The target is the H/ACA RNA-protein complex protein Gar1 from a Thermoprotei archaeon.

Target sequence: MVFCRSFLSGVDLIRLGYFIHWTPSKKILVKMTMKKLPRLGVRVINSSGRVVGKVVDVIGPVKSPYAVVKPVRRNIDLKTYEELYIKPYFRRERK

Starting antibody Fv, numbered sequentially along each chain: VH: EVQLQQSGGELAKPGASVKMSCKSSGYTSTRIVIHWAKQAAGAGLEWIGYIMLDVDDAAYNAAFKGKATLAADKSSSTAYMAAAALTSEDSAVYYCARHEPYGLEYWGQGTTLTVSS VL: DVLMTQAPLTLPVSLGDQASISCRSSQAVGNGSINIYLEWYLQKPGQSPALLIYKGSNRFSGVPDRFSGSGSGTDFTLKISRVEAEDLGVYYCFQTFTITHTFGGGTKLEIK

All structures and binding changes described here are computed predictions, not observations.

## Variant 1

The starting Fv is the working design, the best so far. Heavy-chain R31 packs against target Y18 and E83 and hydrogen-bonds to the Y81 backbone. Heavy-chain V55 touches target T33, and light-chain I34 touches target N75. What does heavy-chain R31S + V55Y + light-chain I34L do to predicted affinity?

Result: It reduces it sharply, and the model cannot place the binder reliably. Serine may lack arginine's reach, or tyrosine may crowd T33, but the changes cannot be judged separately.

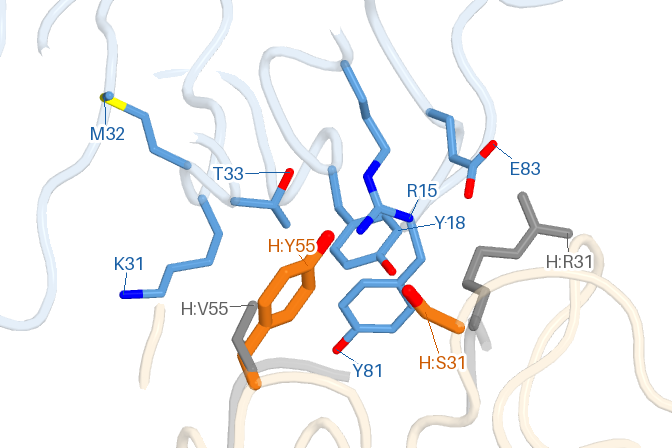
Heavy-chain V55Y and R31S are laid onto the earlier pose near target Y18, T33, Y81 and E83, with old side chains gray, new ones orange and target residues blue. Dashes in these pictures mark polar contacts in a single prediction; a bond that most other predictions lack is treated as absent in the text.

## Variant 2

Heavy-chain Y50 grazes target I20 and Y81, heavy-chain P101 rests on target K79, and light-chain T98 brushes target H21. With heavy-chain Y50K + P101I + light-chain T98I, would the binder be expected to hold on more firmly?

Result: No, less firmly, and no dependable pose emerges. One possible cost is putting a charge beside the target's largely nonpolar I20 and Y81.

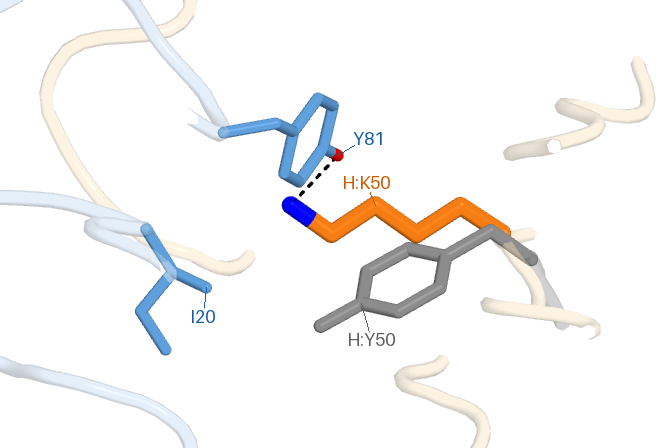
Heavy-chain Y50K is shown with target I20 and Y81.

## Variant 3

Light-chain T96, like heavy-chain Y50, makes only glancing contact, in its case with target H21. Does heavy-chain Y50L + light-chain T96V push predicted affinity up or down?

Result: Down, with the pose again uncertain. Leucine is uncharged, so charge cannot explain both variants at heavy-chain 50. Tyrosine's shape may matter, although T96V could be responsible instead.

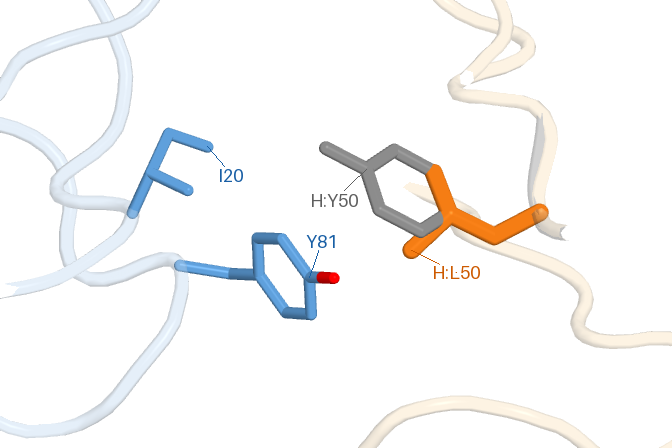
Heavy-chain Y50L is laid onto the earlier pose beside target I20 and Y81.

## Variant 4

Heavy-chain M52 lies against target Y18, I20, K31 and Y81, while light-chain I34 meets target N75 and light-chain T98 skims target H21. What does heavy-chain M52I + light-chain I34V + T98L do to computed affinity?

Result: It reduces it. With no trustworthy pose, contacts offer no explanation, though this is another unfavorable variant with a larger side chain at light-chain 98.

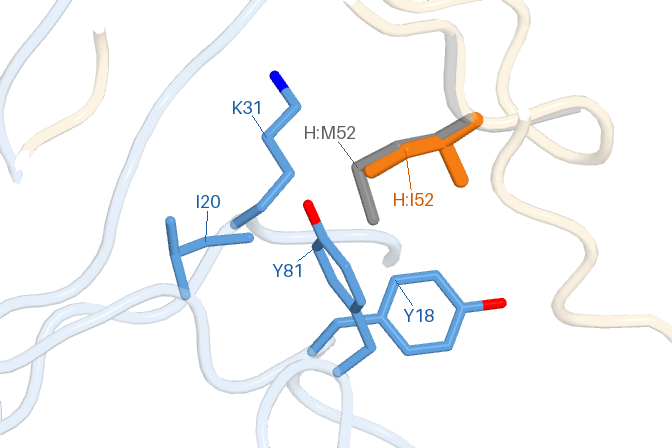
Heavy-chain M52I is laid onto the earlier pose among target Y18, I20, K31 and Y81.

## Variant 5

Light-chain N31 in CDR-L1 touches target W22 and K26, and light-chain F97 in CDR-L3 also packs against W22. Would light-chain N31F + F97Y give a firmer predicted hold?

Result: Yes, firmer. Both new residues keep the same partners. Phenylalanine probably covers the tryptophan ring and the lysine's hydrocarbon stem better than asparagine does, though neither change is tested alone. Both are carried into the working design.

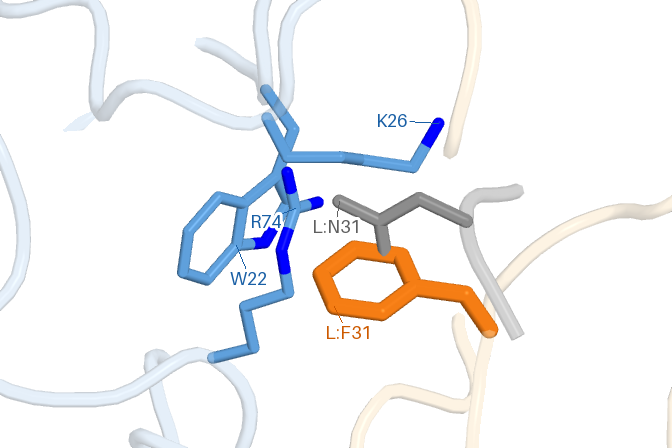
Light-chain N31F is shown with target W22, K26 and R74.

## Variant 6

Heavy-chain V33 sits against target Y81, and heavy-chain Y102 against target K79. Does heavy-chain V33R + Y102D move predicted affinity up or down?

Result: Far down, with no reliable pose. Aspartate might seem a natural partner for K79, but it gives up a ring, and arginine may be too large for valine's place beside Y81.

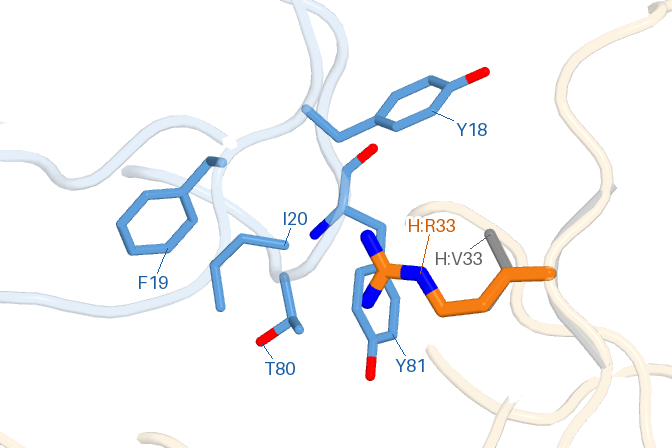
Heavy-chain V33R is laid onto the earlier pose near target Y18, I20 and Y81.

## Variant 7

Heavy-chain H99 packs against target T80 and Y81. Light-chain Y37 packs against target F19 and W22 and hydrogen-bonds to W22 and the L78 backbone. How does predicted affinity respond to heavy-chain H99W + light-chain Y37V?

Result: It falls. Tryptophan keeps histidine's partners, but valine makes no lasting contact. The light-chain Y97 backbone gains a hydrogen bond to target H21, while heavy-chain H35 and Y50 lose their packing on target Y81 and heavy-chain R31 leaves target E83. Valine seems too short, and tryptophan may disturb the fit around Y81.

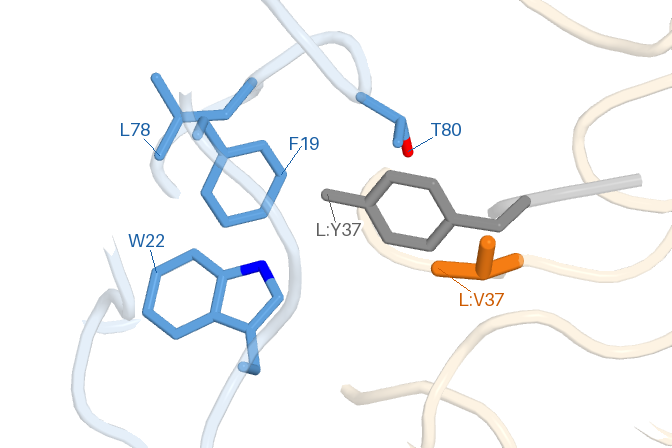
Light-chain Y37V is shown with target F19, W22 and L78.

## Variant 8

Light-chain N35 touches target W22 and hydrogen-bonds to the R74 backbone. Heavy-chain H99 and light-chain Y37 have the contacts just described. With heavy-chain H99F + light-chain N35Y + Y37I, would the modelled hold be firmer?

Result: No, much less firm, and the pose is unresolved. Removing the amide of N35 and the hydroxyl of Y37 plausibly costs hydrogen bonds that extra nonpolar surface cannot replace.

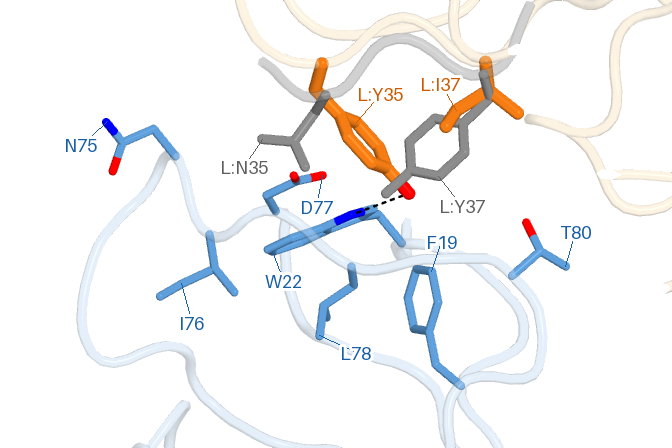
Light-chain N35Y and Y37I are shown near target F19, W22, N75 and L78.

## Variant 9

Light-chain K55 forms a salt bridge with target D77 and, like light-chain Y37, hydrogen-bonds to the target L78 backbone. Does light-chain Y37S + K55R send predicted affinity up or down?

Result: Steeply down, without a credible pose. Arginine preserves the charge, so suspicion falls more on serine, which has a hydroxyl but neither tyrosine's reach nor its ring.

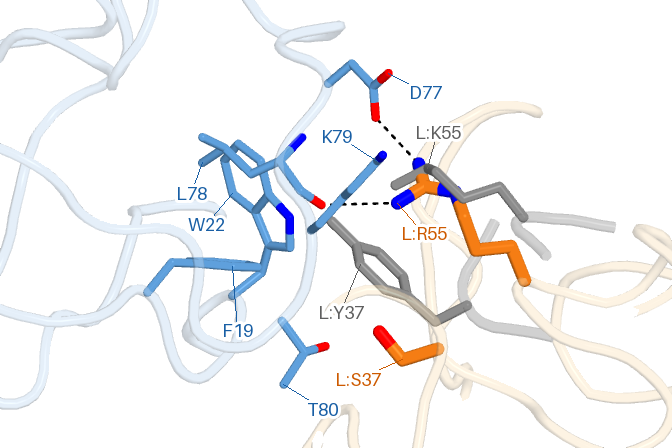
Light-chain K55R and Y37S are shown with target W22, D77 and L78.

## Variant 10

Heavy-chain D54 forms a salt bridge with target R15 and a hydrogen bond with Y18. Light-chain N35 links target W22 and the R74 backbone. What does heavy-chain D54Y + light-chain N35T do to predicted affinity?

Result: It greatly reduces it, and the model settles on no clear pose. Tyrosine cannot form the salt bridge and threonine may not reach the backbone, so either change could be costly.

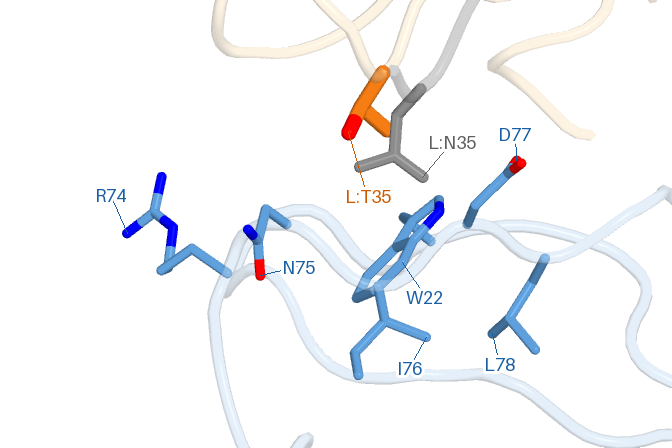
Light-chain N35T is shown with target W22, R74 and N75.

## Variant 11

Heavy-chain D57 packs against target K31 and forms a salt bridge with it. Heavy-chain P101 only grazes target K79, and light-chain I99 rests on target H21. Would heavy-chain D57F + P101R + light-chain I99Q be expected to tighten the hold?

Result: Yes, and all three changes join the working design. F57 packs against target K31 and Y66, while R101 lies along K79 despite their like charges. Q99 scarcely reaches H21, and heavy-chain R31 loses target E83. The added packing may outweigh an exposed salt bridge, but no single change can claim the gain.

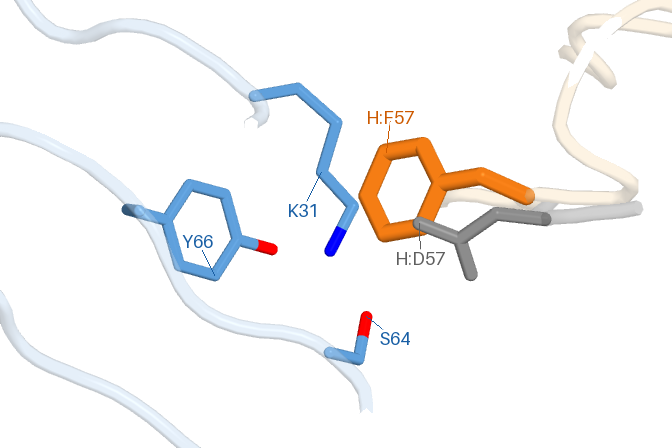
Heavy-chain D57F is shown with target K31, S64 and Y66.

## Variant 12

Heavy-chain M52 now packs against target Y18 and Y81, and light-chain I34 against target N75 and D77. Does heavy-chain M52I + light-chain I34S shift predicted affinity up or down?

Result: Neither direction, it seems. I52 keeps both tyrosine contacts, and S34 trades packing for a hydrogen bond to the N75 backbone. M52I appears tolerable here, so it need not have caused the loss in variant 4. The working design stays as it is.

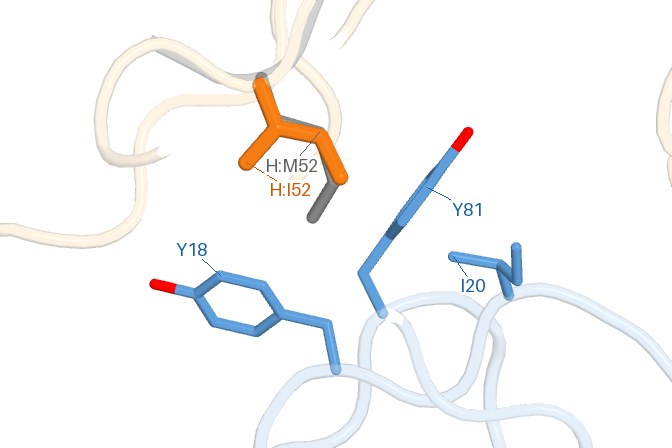
Heavy-chain M52I is shown with target Y18, I20 and Y81.

## Variant 13

Heavy-chain V33 contacts target Y81, and heavy-chain F57 covers target K31 and Y66. What does heavy-chain V33W + F57Y do to computed affinity?

Result: It reduces it. Yet W33 adds packing on target Y18, Y57 adds a hydrogen bond to Y66, and light-chain H101 gains one to target Y81. The contacts do not explain the loss, though crowding at heavy-chain 33 would also fit variant 6.

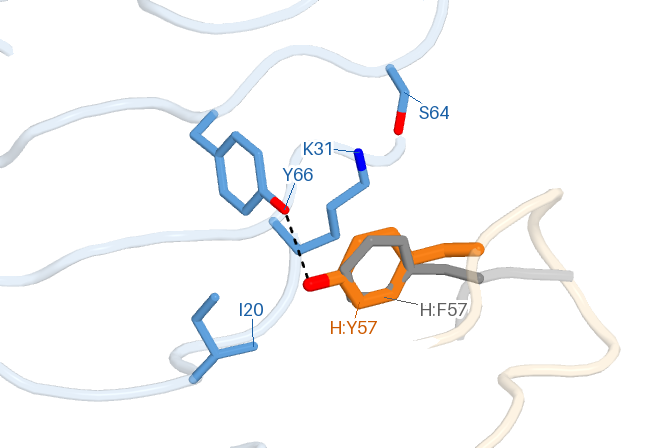
Heavy-chain F57Y is shown with target K31, S64 and Y66.

## Variant 14

Heavy-chain R101 lies beside the positive target K79, and light-chain Q99 skims target H21. With heavy-chain R101I + light-chain Q99N, would the predicted hold be firmer?

Result: No, about as firm as before, and neither change is kept. I101 packs against K79 without the repulsion, N99 packs against and hydrogen-bonds to H21, and light-chain K55 bonds to the target L78 backbone. These apparent gains make little difference, suggesting that both positions have some latitude.

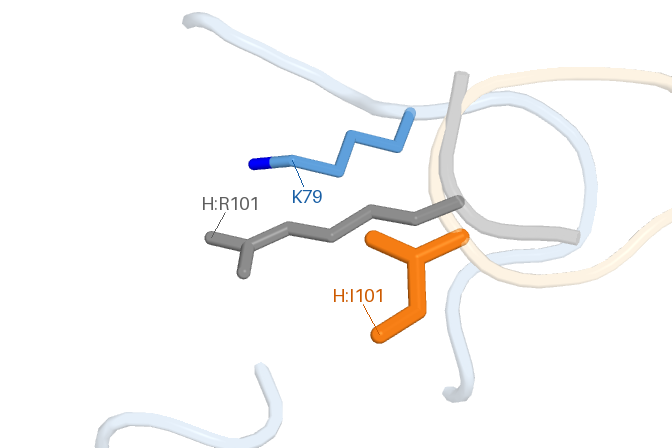
Heavy-chain R101I is shown with target K79.

## Variant 15

Heavy-chain F57 spans target K31 and Y66, and heavy-chain H99 touches target Y81. Does heavy-chain F57M + H99S push predicted affinity up or down?

Result: Down. M57 keeps K31 but loses Y66, while S99 still touches Y81 and heavy-chain V55 picks up target K31. The missing ring against Y66 is a plausible cause, although serine also offers less surface than histidine.

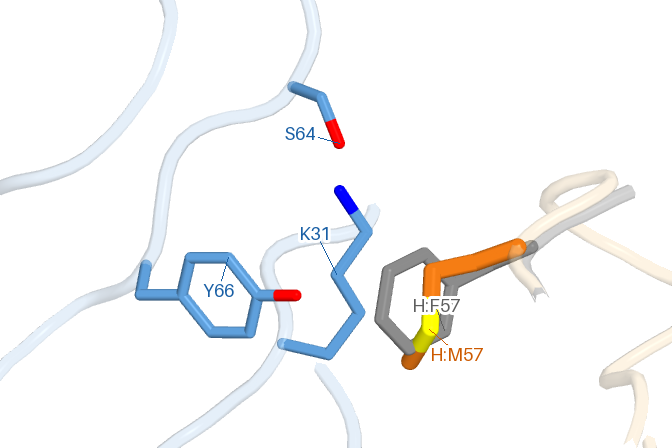
Heavy-chain F57M is shown with target K31, S64 and Y66.

## Variant 16

Light-chain Y37 and Y97 both pack against target W22, and Y37 also hydrogen-bonds to it. Light-chain T98 has no persistent target contact. What does light-chain Y37R + Y97F + T98Y do to predicted affinity?

Result: It reduces it. R37 bonds to the target L78 backbone but leaves W22, which gains a hydrogen bond from light-chain N35. F97 retains its packing, and Y98 finds no steady partner. Losing the ring at light-chain 37 is the likeliest cost, consistent with every replacement tried there.

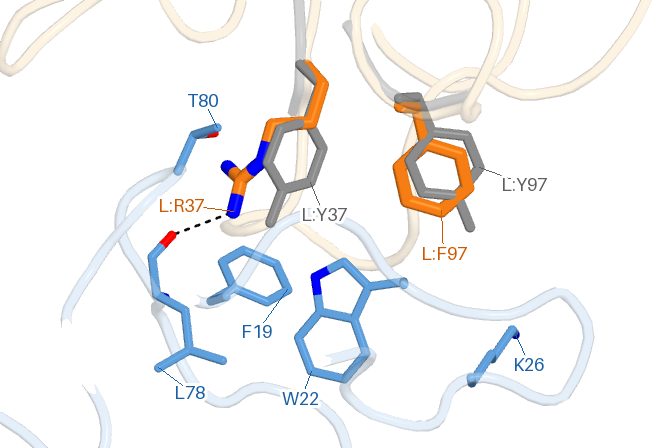
Light-chain Y37R and Y97F are shown with target F19, W22 and L78.

## Variant 17

Neither light-chain T98 nor T100, both in CDR-L3, stays in contact with the target. Would light-chain T98G + T100S give a firmer modelled hold?

Result: Yes, firmer, and both changes enter the working design. G98 comes lightly against target H21 and W22, while S100 remains without a steady partner. Such faint contacts explain little. Smaller residues may let the loop settle better, which would fit the losses in variants with isoleucine, leucine or tyrosine at light-chain 98.

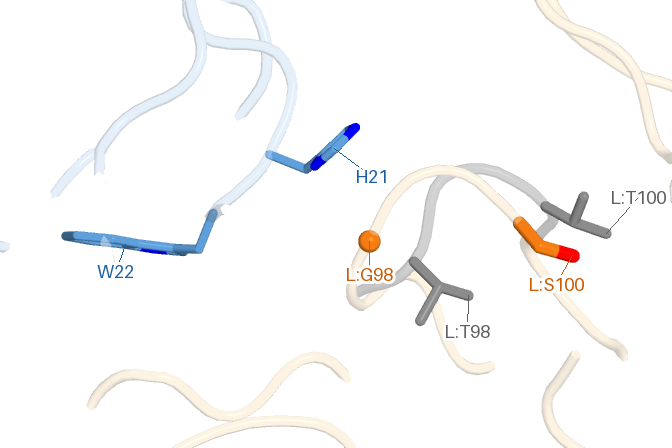
Light-chain T98G and T100S are shown near target H21 and W22.

## Variant 18

Heavy-chain Y50 packs against target Y81, light-chain I34 touches target N75 and D77, and light-chain K55 pairs with D77. Does heavy-chain Y50F + light-chain I34L + K55R take predicted affinity up or down?

Result: Down. F50 keeps Y81 and R55 keeps the salt bridge, but L34 loses D77. Light-chain R55 and Y37 gain hydrogen bonds to the target L78 backbone, and heavy-chain M52 gains target I20, while light-chain N35 loses its bond to the target R74 backbone. This mixed exchange points to no clear cause.

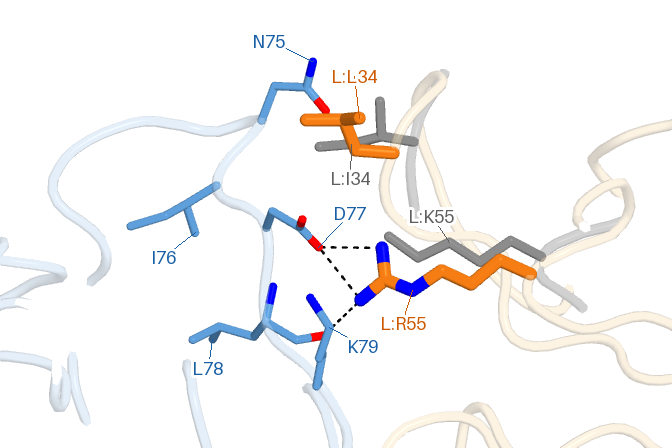
Light-chain I34L and K55R are shown with target N75, D77 and L78.

## What the predictions favor

The best design is variant 17, which carries heavy-chain D57F + P101R and light-chain N31F + F97Y + T98G + I99Q + T100S. It is predicted to bind far better than the starting design, with a confidently modelled interface.

Final sequence: VH: EVQLQQSGGELAKPGASVKMSCKSSGYTSTRIVIHWAKQAAGAGLEWIGYIMLDVDFAAYNAAFKGKATLAADKSSSTAYMAAAALTSEDSAVYYCARHERYGLEYWGQGTTLTVSS VL: DVLMTQAPLTLPVSLGDQASISCRSSQAVGFGSINIYLEWYLQKPGQSPALLIYKGSNRFSGVPDRFSGSGSGTDFTLKISRVEAEDLGVYYCFQTYGQSHTFGGGTKLEIK

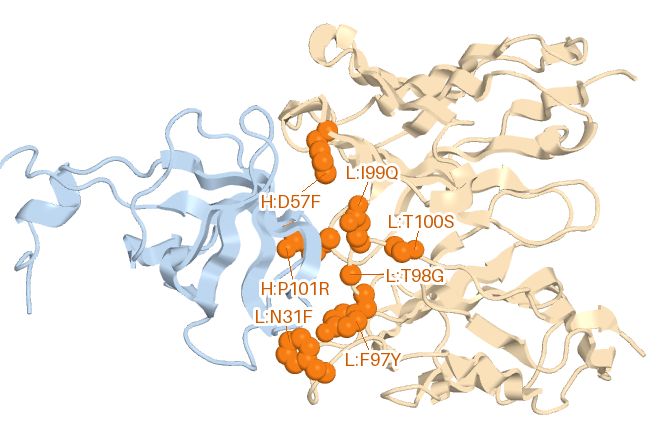
The final complex shows the target in pale blue, the binder in pale orange and side chains that differ from the start as orange spheres.

The predictions favor aromatic packing around the target's exposed rings. Target W22 suits light-chain F31, Y37 and Y97, with Y37 also supplying a hydrogen bond. Target Y81 is surrounded by heavy-chain R31, V33, H35, Y50 and H99, and seems to prefer their existing sizes. Target K31 and Y66 suit phenylalanine at heavy-chain 57.

The polar contacts worth preserving are heavy-chain D54 with target R15 and Y18, light-chain K55 with target D77, and light-chain N35 with the target R74 backbone. Small residues are favored at light-chain 98 and 100, while heavy-chain 52 and 101 and light-chain 34 and 99 appear to allow some variety.

Because changes come in groups, the cautions are inferences. The predictions argue against replacing light-chain Y37 or heavy-chain Y50 or H99, adding bulk at heavy-chain 33 or light-chain 98, and assuming that an extra hydrogen bond makes a better design.